# Mutating a nanobody against a Sphingomonadaceae lyase family enzyme

The target is a catechol 2,3-dioxygenase-like lactoylglutathione lyase family enzyme from Sphingomonadaceae.

Target sequence: MALKVTDKSVDIGIVTTNEAAMRGFYEQLLGLPEVGEVPIGDTGRIVKLQCGGSIIKLFVLAEPPQRDSGSAHYLAATGLRYFTIPVGNLRESIDICRAAGVVIVNDVVEPRPGLLAALIADPDGNTVELMETA

Starting nanobody, numbered sequentially along the chain: QVQLQESGGGSVQAGGSLKLSCAASGRTYSVNAMGWFRQAPGQDREFVATINVFGKTIYADSVKGRFTISRDNAKNTGYLQMNSLKPEDTAVYYCAATSIFITTNIEDYEYWGQGTQVTVSS

Predicted structure:
Amino acid sequence: MALKVTDKSVDIGIVTTNEAAMRGFYEQLLGLPEVGEVPIGDTGRIVKLQCGGSIIKLFVLAEPPQRDSGSAHYLAATGLRYFTIPVGNLRESIDICRAAGVVIVNDVVEPRPGLLAALIADPDGNTVELMETA
Amino acid sequence: QVQLQESGGGSVQAGGSLKLSCAASGRTYSVNAMGWFRQAPGQDREFVATINVFGKTIYADSVKGRFTISRDNAKNTGYLQMNSLKPEDTAVYYCAATSIFITTNIEDYEYWGQGTQVTVSS
Repeated sequence: MALKVTDKSVDIGIVTTNEAAMRGFYEQLLGLPEVGEVPIGDTGRIVKLQCGGSIIKLFVLAEPPQRDSGSAHYLAATGLRYFTIPVGNLRESIDICRAAGVVIVNDVVEPRPGLLAALIADPDGNTVELMETA
Repeated sequence: QVQLQESGGGSVQAGGSLKLSCAASGRTYSVNAMGWFRQAPGQDREFVATINVFGKTIYADSVKGRFTISRDNAKNTGYLQMNSLKPEDTAVYYCAATSIFITTNIEDYEYWGQGTQVTVSS
């Protein structure tokens, strides 16, 4: 039996103990507005940030987990290593990120005509690709 | 709102070290830059150092190389390690916070602690 998928997009869950910096990055610097918060018992709470048709869910833990994902380069391990946000203002966005002190993993490149891409790191070291089709 | 509480002040001989702490409470995820300012008797409050949530730092020229600012975002706490202290460093040190990502301008800082005294004797 196949899933009956009901949305054109998927949501991304990011577990963190670093709420101040992560909201500074996603909500305030990248401008993704909060659309809700959901308590999850004693485990913590989810801050929901709207990103186009998707929700970025910051799962803010009440207690530090036993393990940390680390901040290694996104190609240093297998797994879910990055996600992409399509944007209309890539070069400007990267300049603003750089000025604020965000780590630029890869500066703007044009891998194919009409496609621009760059990689930035959030405060927990997760890789976020920004991509623009001209 | 955000409340800021300094600690770690005191008296030390010239050449000594102190570490100041600033604990933030309340709506702390709206704090992007945490900074330190100081005020000596009869002087205006002056910028010392600032650090933002991404780790970017700016120091006043008078403290570069001697002071190190840091923060623990998980604990909502900032720190100022002060080494090679001089009598000229004697002042009340104020922790401050702002929603601006980084700034040295005192008028940009929205929240302030009550200050902690640092005294450096010759």

All structures and binding effects here are computed predictions, with nothing measured at the bench.

## 1. F54M

F54M is predicted to impair binding. The binder's Phe54, in CDR2, fills a largely nonpolar patch formed by target Gly24, Phe25, Leu29, Ala100, Val102 and Pro123. Methionine yields no reliable pose, perhaps because a flexible chain cannot replace the ring's broad face. The starting nanobody remains the template.

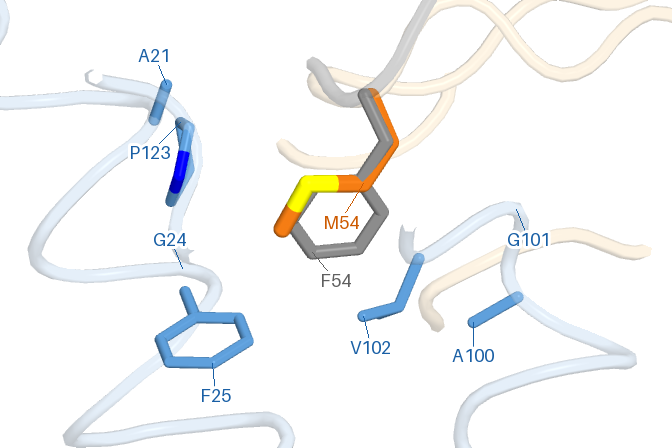
F54M near target Phe25, Ala100 and Pro123, with the old side chain gray, the new one orange and target residues blue. Only one of the repeated predictions is pictured each time, with dashes for its possible hydrogen bonds; a bond that most other predictions lack is treated as absent in the text.

## 2. I102V

Predicted binding is improved by I102V, in CDR3. Isoleucine makes no lasting contact, whereas valine rests against target Ala100, suggesting that the shorter side chain fits better. Although binder Lys56 loses its hydrogen bond to the backbone of target Ala99, this design becomes the template.

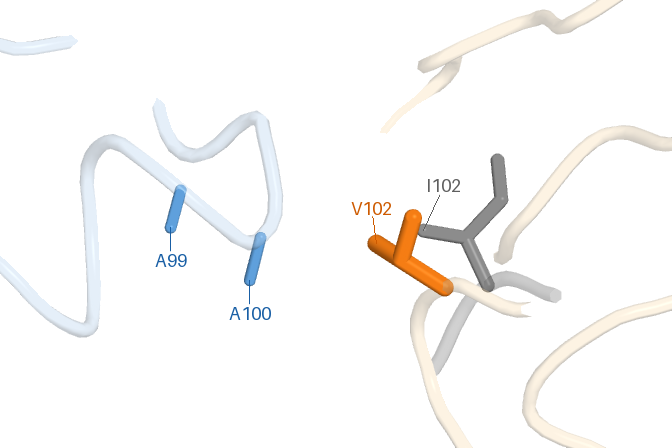
I102V beside target Ala99 and Ala100.

## 3. Y29R + F101L

Y29R + F101L is predicted to diminish binding. In CDR1, Tyr29 lies against target Arg23 and forms a backbone hydrogen bond with Gln28. Arginine trades these for salt bridges to target Glu19 and Glu37, but approaches the like charges of Arg23 and Arg45. In CDR3, Phe101 covers target Gly24, Gln28 and Leu29, while leucine reaches only Leu29. Repulsion or lost packing could be responsible, and neither mutation is kept.

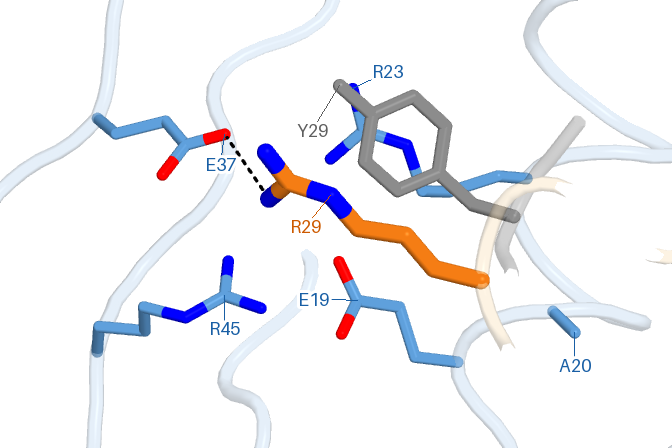
Y29R among target Glu19, Arg23, Glu37 and Arg45.

## 4. Y29L + A33L

The CDR1 pair Y29L + A33L is predicted to be advantageous. Binder Leu29 retains tyrosine's contact with target Arg23 and the backbone bond to Gln28, and adds Ala20, a suitably nonpolar partner. Binder Phe54 picks up target Gly24, and framework Asn73 meets target Ala20. Position 33 has no persistent contact before or after, but an indirect contribution remains possible. Both mutations enter the template.

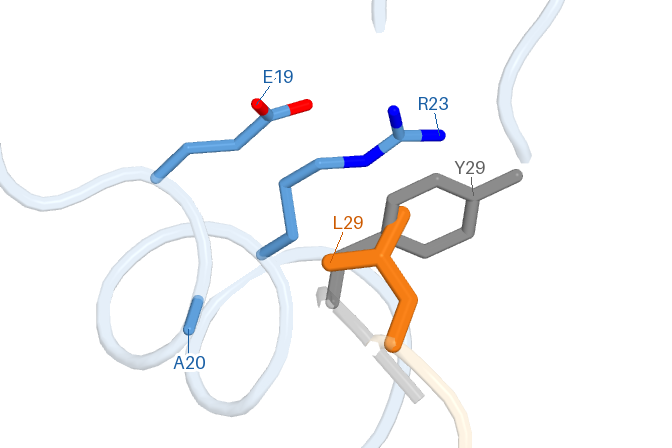
Y29L beside target Glu19, Ala20 and Arg23.

## 5. N52D + V53T + F101L

N52D + V53T + F101L is predicted to be severely damaging, with no dependable pose. In the template, CDR2's Asn52 hydrogen-bonds to the backbone of target Ala100, Val53 touches target Ala21, and Phe101 covers its helical patch. Aspartate adds charge, threonine adds polarity and leucine removes a ring. Any could disturb this mostly nonpolar interface, and all are dropped.

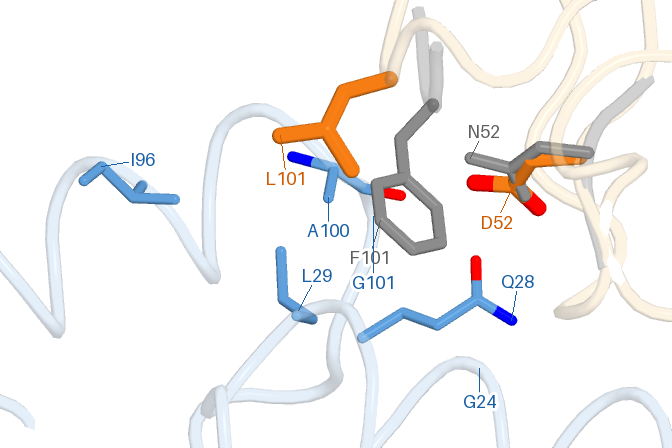
F101L and N52D overlaid on the template's pose, near target Gln28, Leu29 and Ala100.

## 6. F54M

On the updated template, F54M is again predicted to impair binding. This time a pose forms, but methionine holds only target Phe25 out of the whole patch that phenylalanine covers. That supports a need for the ring's breadth, and Phe54 stays.

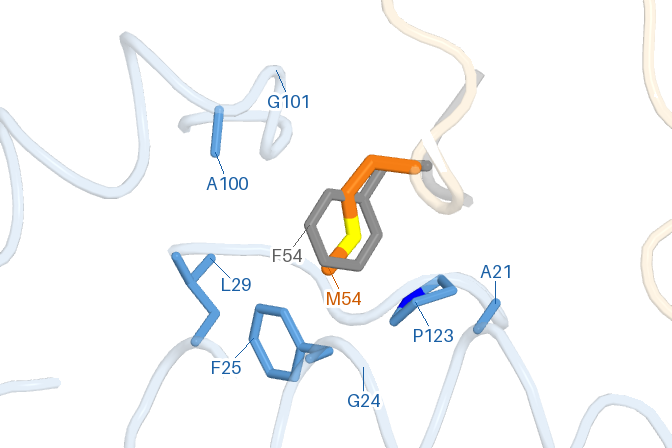
F54M with target Phe25, Leu29, Ala100 and Pro123.

## 7. I100K

With I100K, in CDR3, predicted binding is reduced. Neither isoleucine nor lysine steadily touches the target, so the contacts offer no explanation. The template is unchanged.

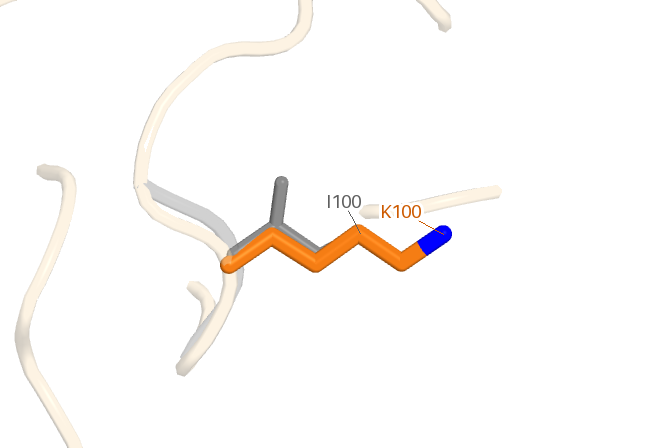
I100K, with no target residue near enough to show.

## 8. N105R

N105R is predicted to diminish binding sharply and is discarded. Asn105, in CDR3, has no regular target partner, yet arginine leaves the complex without a credible pose. The contacts do not reveal why.

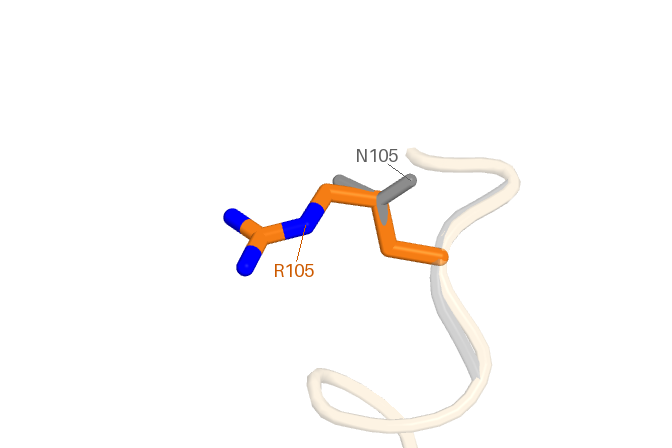
N105R superimposed on the template's pose, with no target residue in range.

## 9. F54L

F54L is predicted to be damaging. Leucine keeps target Phe25 and Ala100 but lets go of Gly24, Leu29, Val102 and Pro123. Binder Val53 gains target Ala20, apparently too little to compensate. Hydrophobicity alone seems insufficient at position 54, so the template keeps phenylalanine.

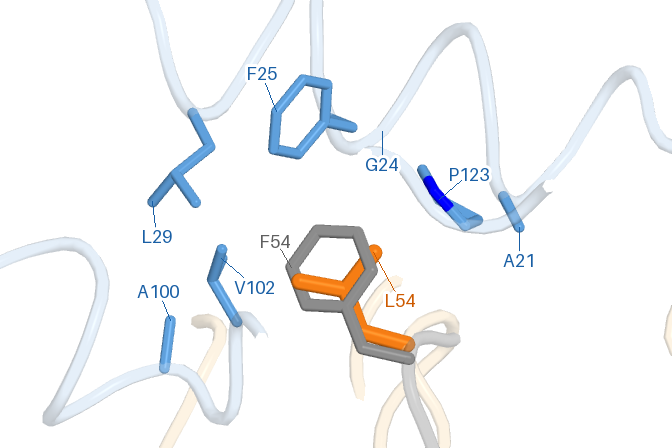
F54L amid target Phe25, Ala100, Val102 and Pro123.

## 10. N32L + I100K

Predicted binding is greatly reduced by N32L + I100K, and no pose is well defined. Asn32, in CDR1, hydrogen-bonds to target Gln28, which a leucine side chain cannot do, while binder Ile100 has no steady contact to lose. The drop exceeds that of I100K alone, implicating N32L in this setting. The pair is set aside.

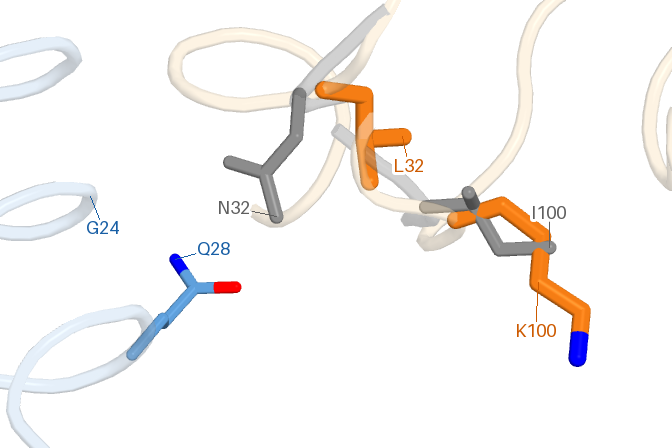
N32L and I100K placed on the template's pose, with target Gly24 and Gln28.

## 11. N32L + S99T

N32L + S99T is predicted to impair binding heavily. Binder Leu32 gives up asparagine's hydrogen bond to target Gln28 and finds no replacement, and binder Leu29 loses its backbone bond to the same residue. In CDR3, Thr99 only grazes Gln28, where serine made no stable contact. A looser hold on this glutamine may contribute, and the template stands.

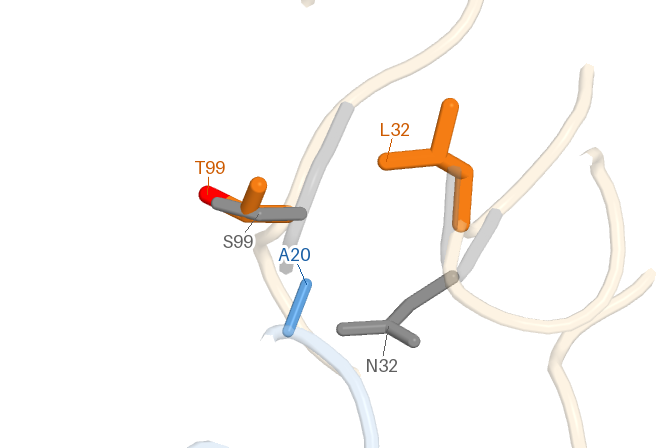
N32L and S99T near target Ala20, with the old binder overlaid on the new pose.

## 12. N32L + I100K + E110D

N32L + I100K + E110D is predicted to boost binding. Binder Leu32 now packs against target Gln28 in place of asparagine's hydrogen bond. Binder Val53 adds target Ala20 and Phe101 adds target Ala100, although binder Leu29 loses its backbone bond to Gln28. CDR3 positions 100 and 110 make no sustained contact before or after.

Only E110D separates this from design 10, so it makes the difference in this combination, possibly by altering how CDR3 sits. The contacts do not establish a mechanism. All three mutations join the template.

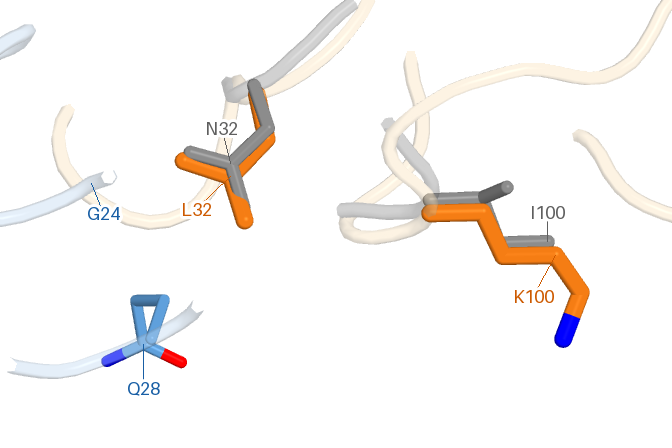
N32L and I100K with target Gly24 and Gln28.

## 13. L32Y + V53S + F101L

L32Y + V53S + F101L is predicted to be highly damaging, leaving no trustworthy pose. Tyrosine adds bulk where binder Leu32 meets target Gln28, serine removes valine's nonpolar surface beside target Ala20 and Ala21, and leucine shrinks the side chain spanning target Gly24, Gln28, Leu29 and Ala100. Their effects cannot be separated, and none is retained.

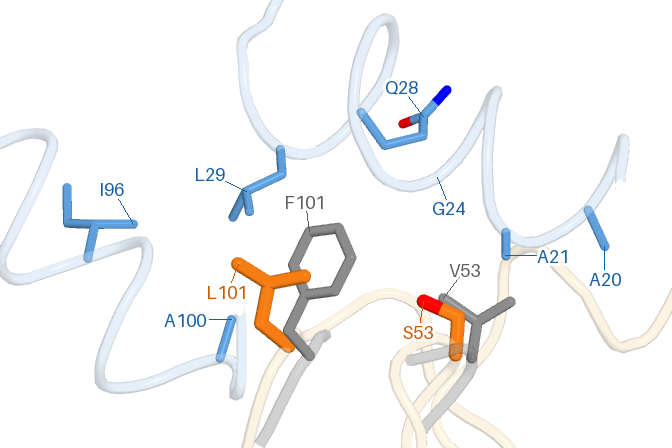
F101L and V53S mapped onto the template's pose, near target Ala20, Ala21, Gln28 and Leu29.

## 14. F54Y

F54Y is predicted to diminish binding drastically, and the pose becomes uncertain. Tyrosine preserves the ring but adds a hydroxyl, for which the patch around target Phe25, Val102 and Pro123 may lack room or a polar partner. Phe54 remains in the template.

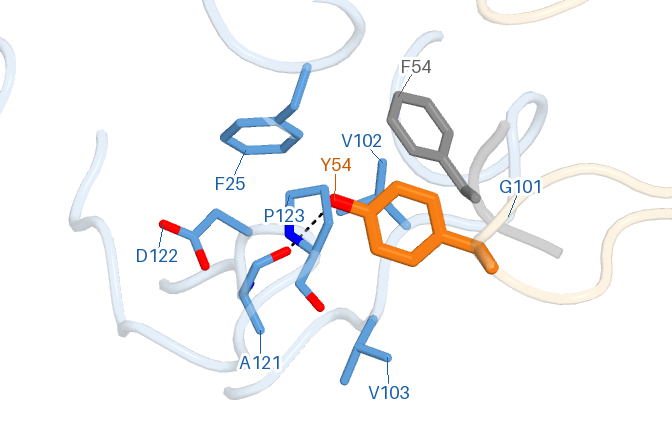
F54Y near target Phe25, Val102, Asp122 and Pro123.

## 15. L29H + F54Y + K56Y

For L29H + F54Y + K56Y, predicted binding is strongly reduced, with no convincing pose. Histidine puts a polar ring where binder Leu29 meets target Ala20 and Arg23. Tyrosine replaces the flexible CDR2 Lys56, which lies along target Ala99, Ala100 and Gly101. F54Y could account for the loss by itself, so little is learned about the other two, and all are left out.

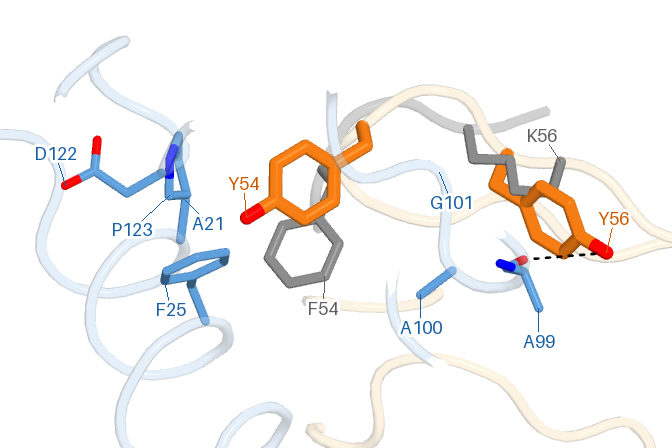
F54Y and K56Y with target Phe25, Ala99, Ala100 and Pro123.

## 16. F54L

On this template, F54L is predicted to impair binding severely and is rejected. Leucine held part of phenylalanine's patch in design 9, but now gives no reliable pose. The intervening mutations do not appear to relieve the dependence on the ring.

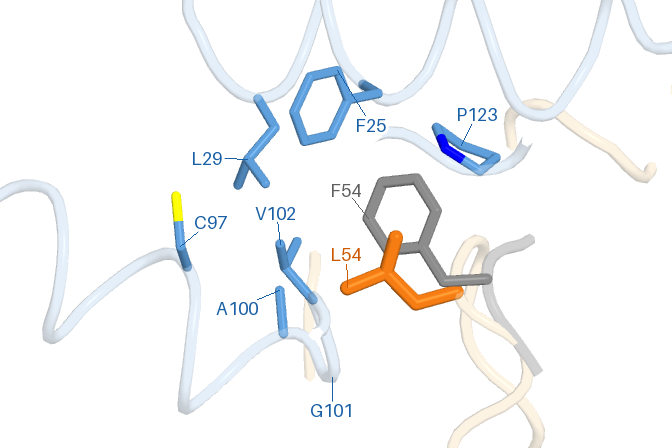
F54L set onto the template's pose, among target Phe25, Leu29, Val102 and Pro123.

## 17. V53Y + F54N + K56W

V53Y + F54N + K56W is predicted to be very damaging, and no clear pose emerges. Small, polar asparagine replaces the central phenylalanine, while large rings replace binder Val53 beside target Ala20 and Ala21, and Lys56 beside target Ala99 to Gly101. Lost packing and crowding are both plausible causes. The template is retained.

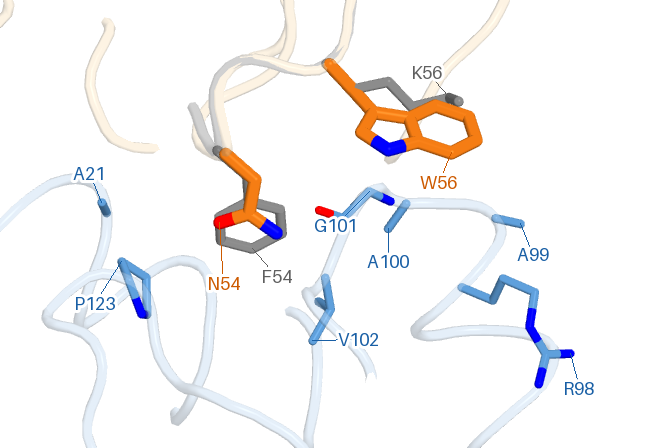
F54N and K56W superimposed on the template's pose, near target Ala99, Ala100, Gly101 and Pro123.

## 18. V102Y

V102Y is predicted to diminish binding substantially and is not adopted. The binder's valine sits against target Ala100, whereas tyrosine contacts target Val103 and the pose shifts. Together with I102V, this suggests that the position favors a compact side chain.

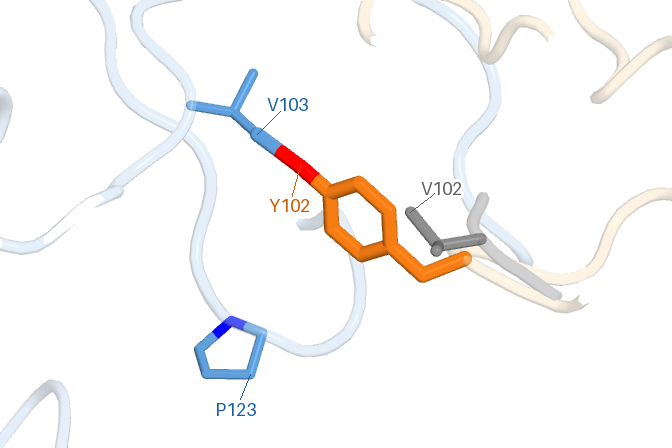
V102Y near target Val103 and Pro123, with the old binder overlaid on the new pose.

## What the predictions favor

Design 12 is the best overall, carrying Y29L + N32L + A33L + I100K + I102V + E110D. Its predicted binding is much improved over the start, and its interface is modelled with confidence.

Final sequence: QVQLQESGGGSVQAGGSLKLSCAASGRTLSVLLMGWFRQAPGQDREFVATINVFGKTIYADSVKGRFTISRDNAKNTGYLQMNSLKPEDTAVYYCAATSKFVTTNIEDYDYWGQGTQVTVSS

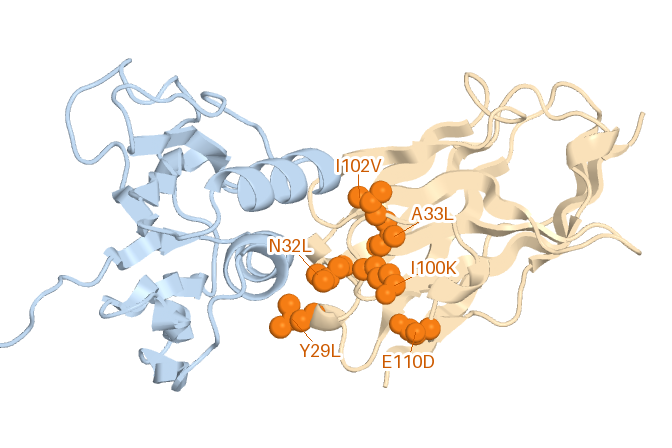
The final complex, with the target pale blue, the binder pale orange and side chains that differ from the start as orange spheres.

The predictions favor close, mainly nonpolar packing on the target's helices and adjoining loops. Binder position 54 is best served by phenylalanine, spanning target Gly24, Phe25, Leu29, Ala100, Val102 and Pro123. Binder Phe101 supplies a second ring over target Gly24, Gln28, Leu29 and Ala100, though its replacement is never tested alone.

Around these rings, the favored binder has modest aliphatic side chains: Leu29 on target Ala20 and Arg23, Val53 on Ala20 and Ala21, and Val102 on Ala100. Its Leu32 suits target Gln28 only in the design that also has Lys100 and Asp110. Binder Asn52 hydrogen-bonds to the backbone of target Ala100, Lys56 lies along target Ala99 to Gly101, and Asn73 touches target Ala20.

The predictions argue against methionine, leucine or tyrosine at binder position 54, bulk at 102 and arginine at 105. Less firmly, since other mutations accompany them, they also disfavor arginine at 29, leucine at 101 and polar side chains at 53.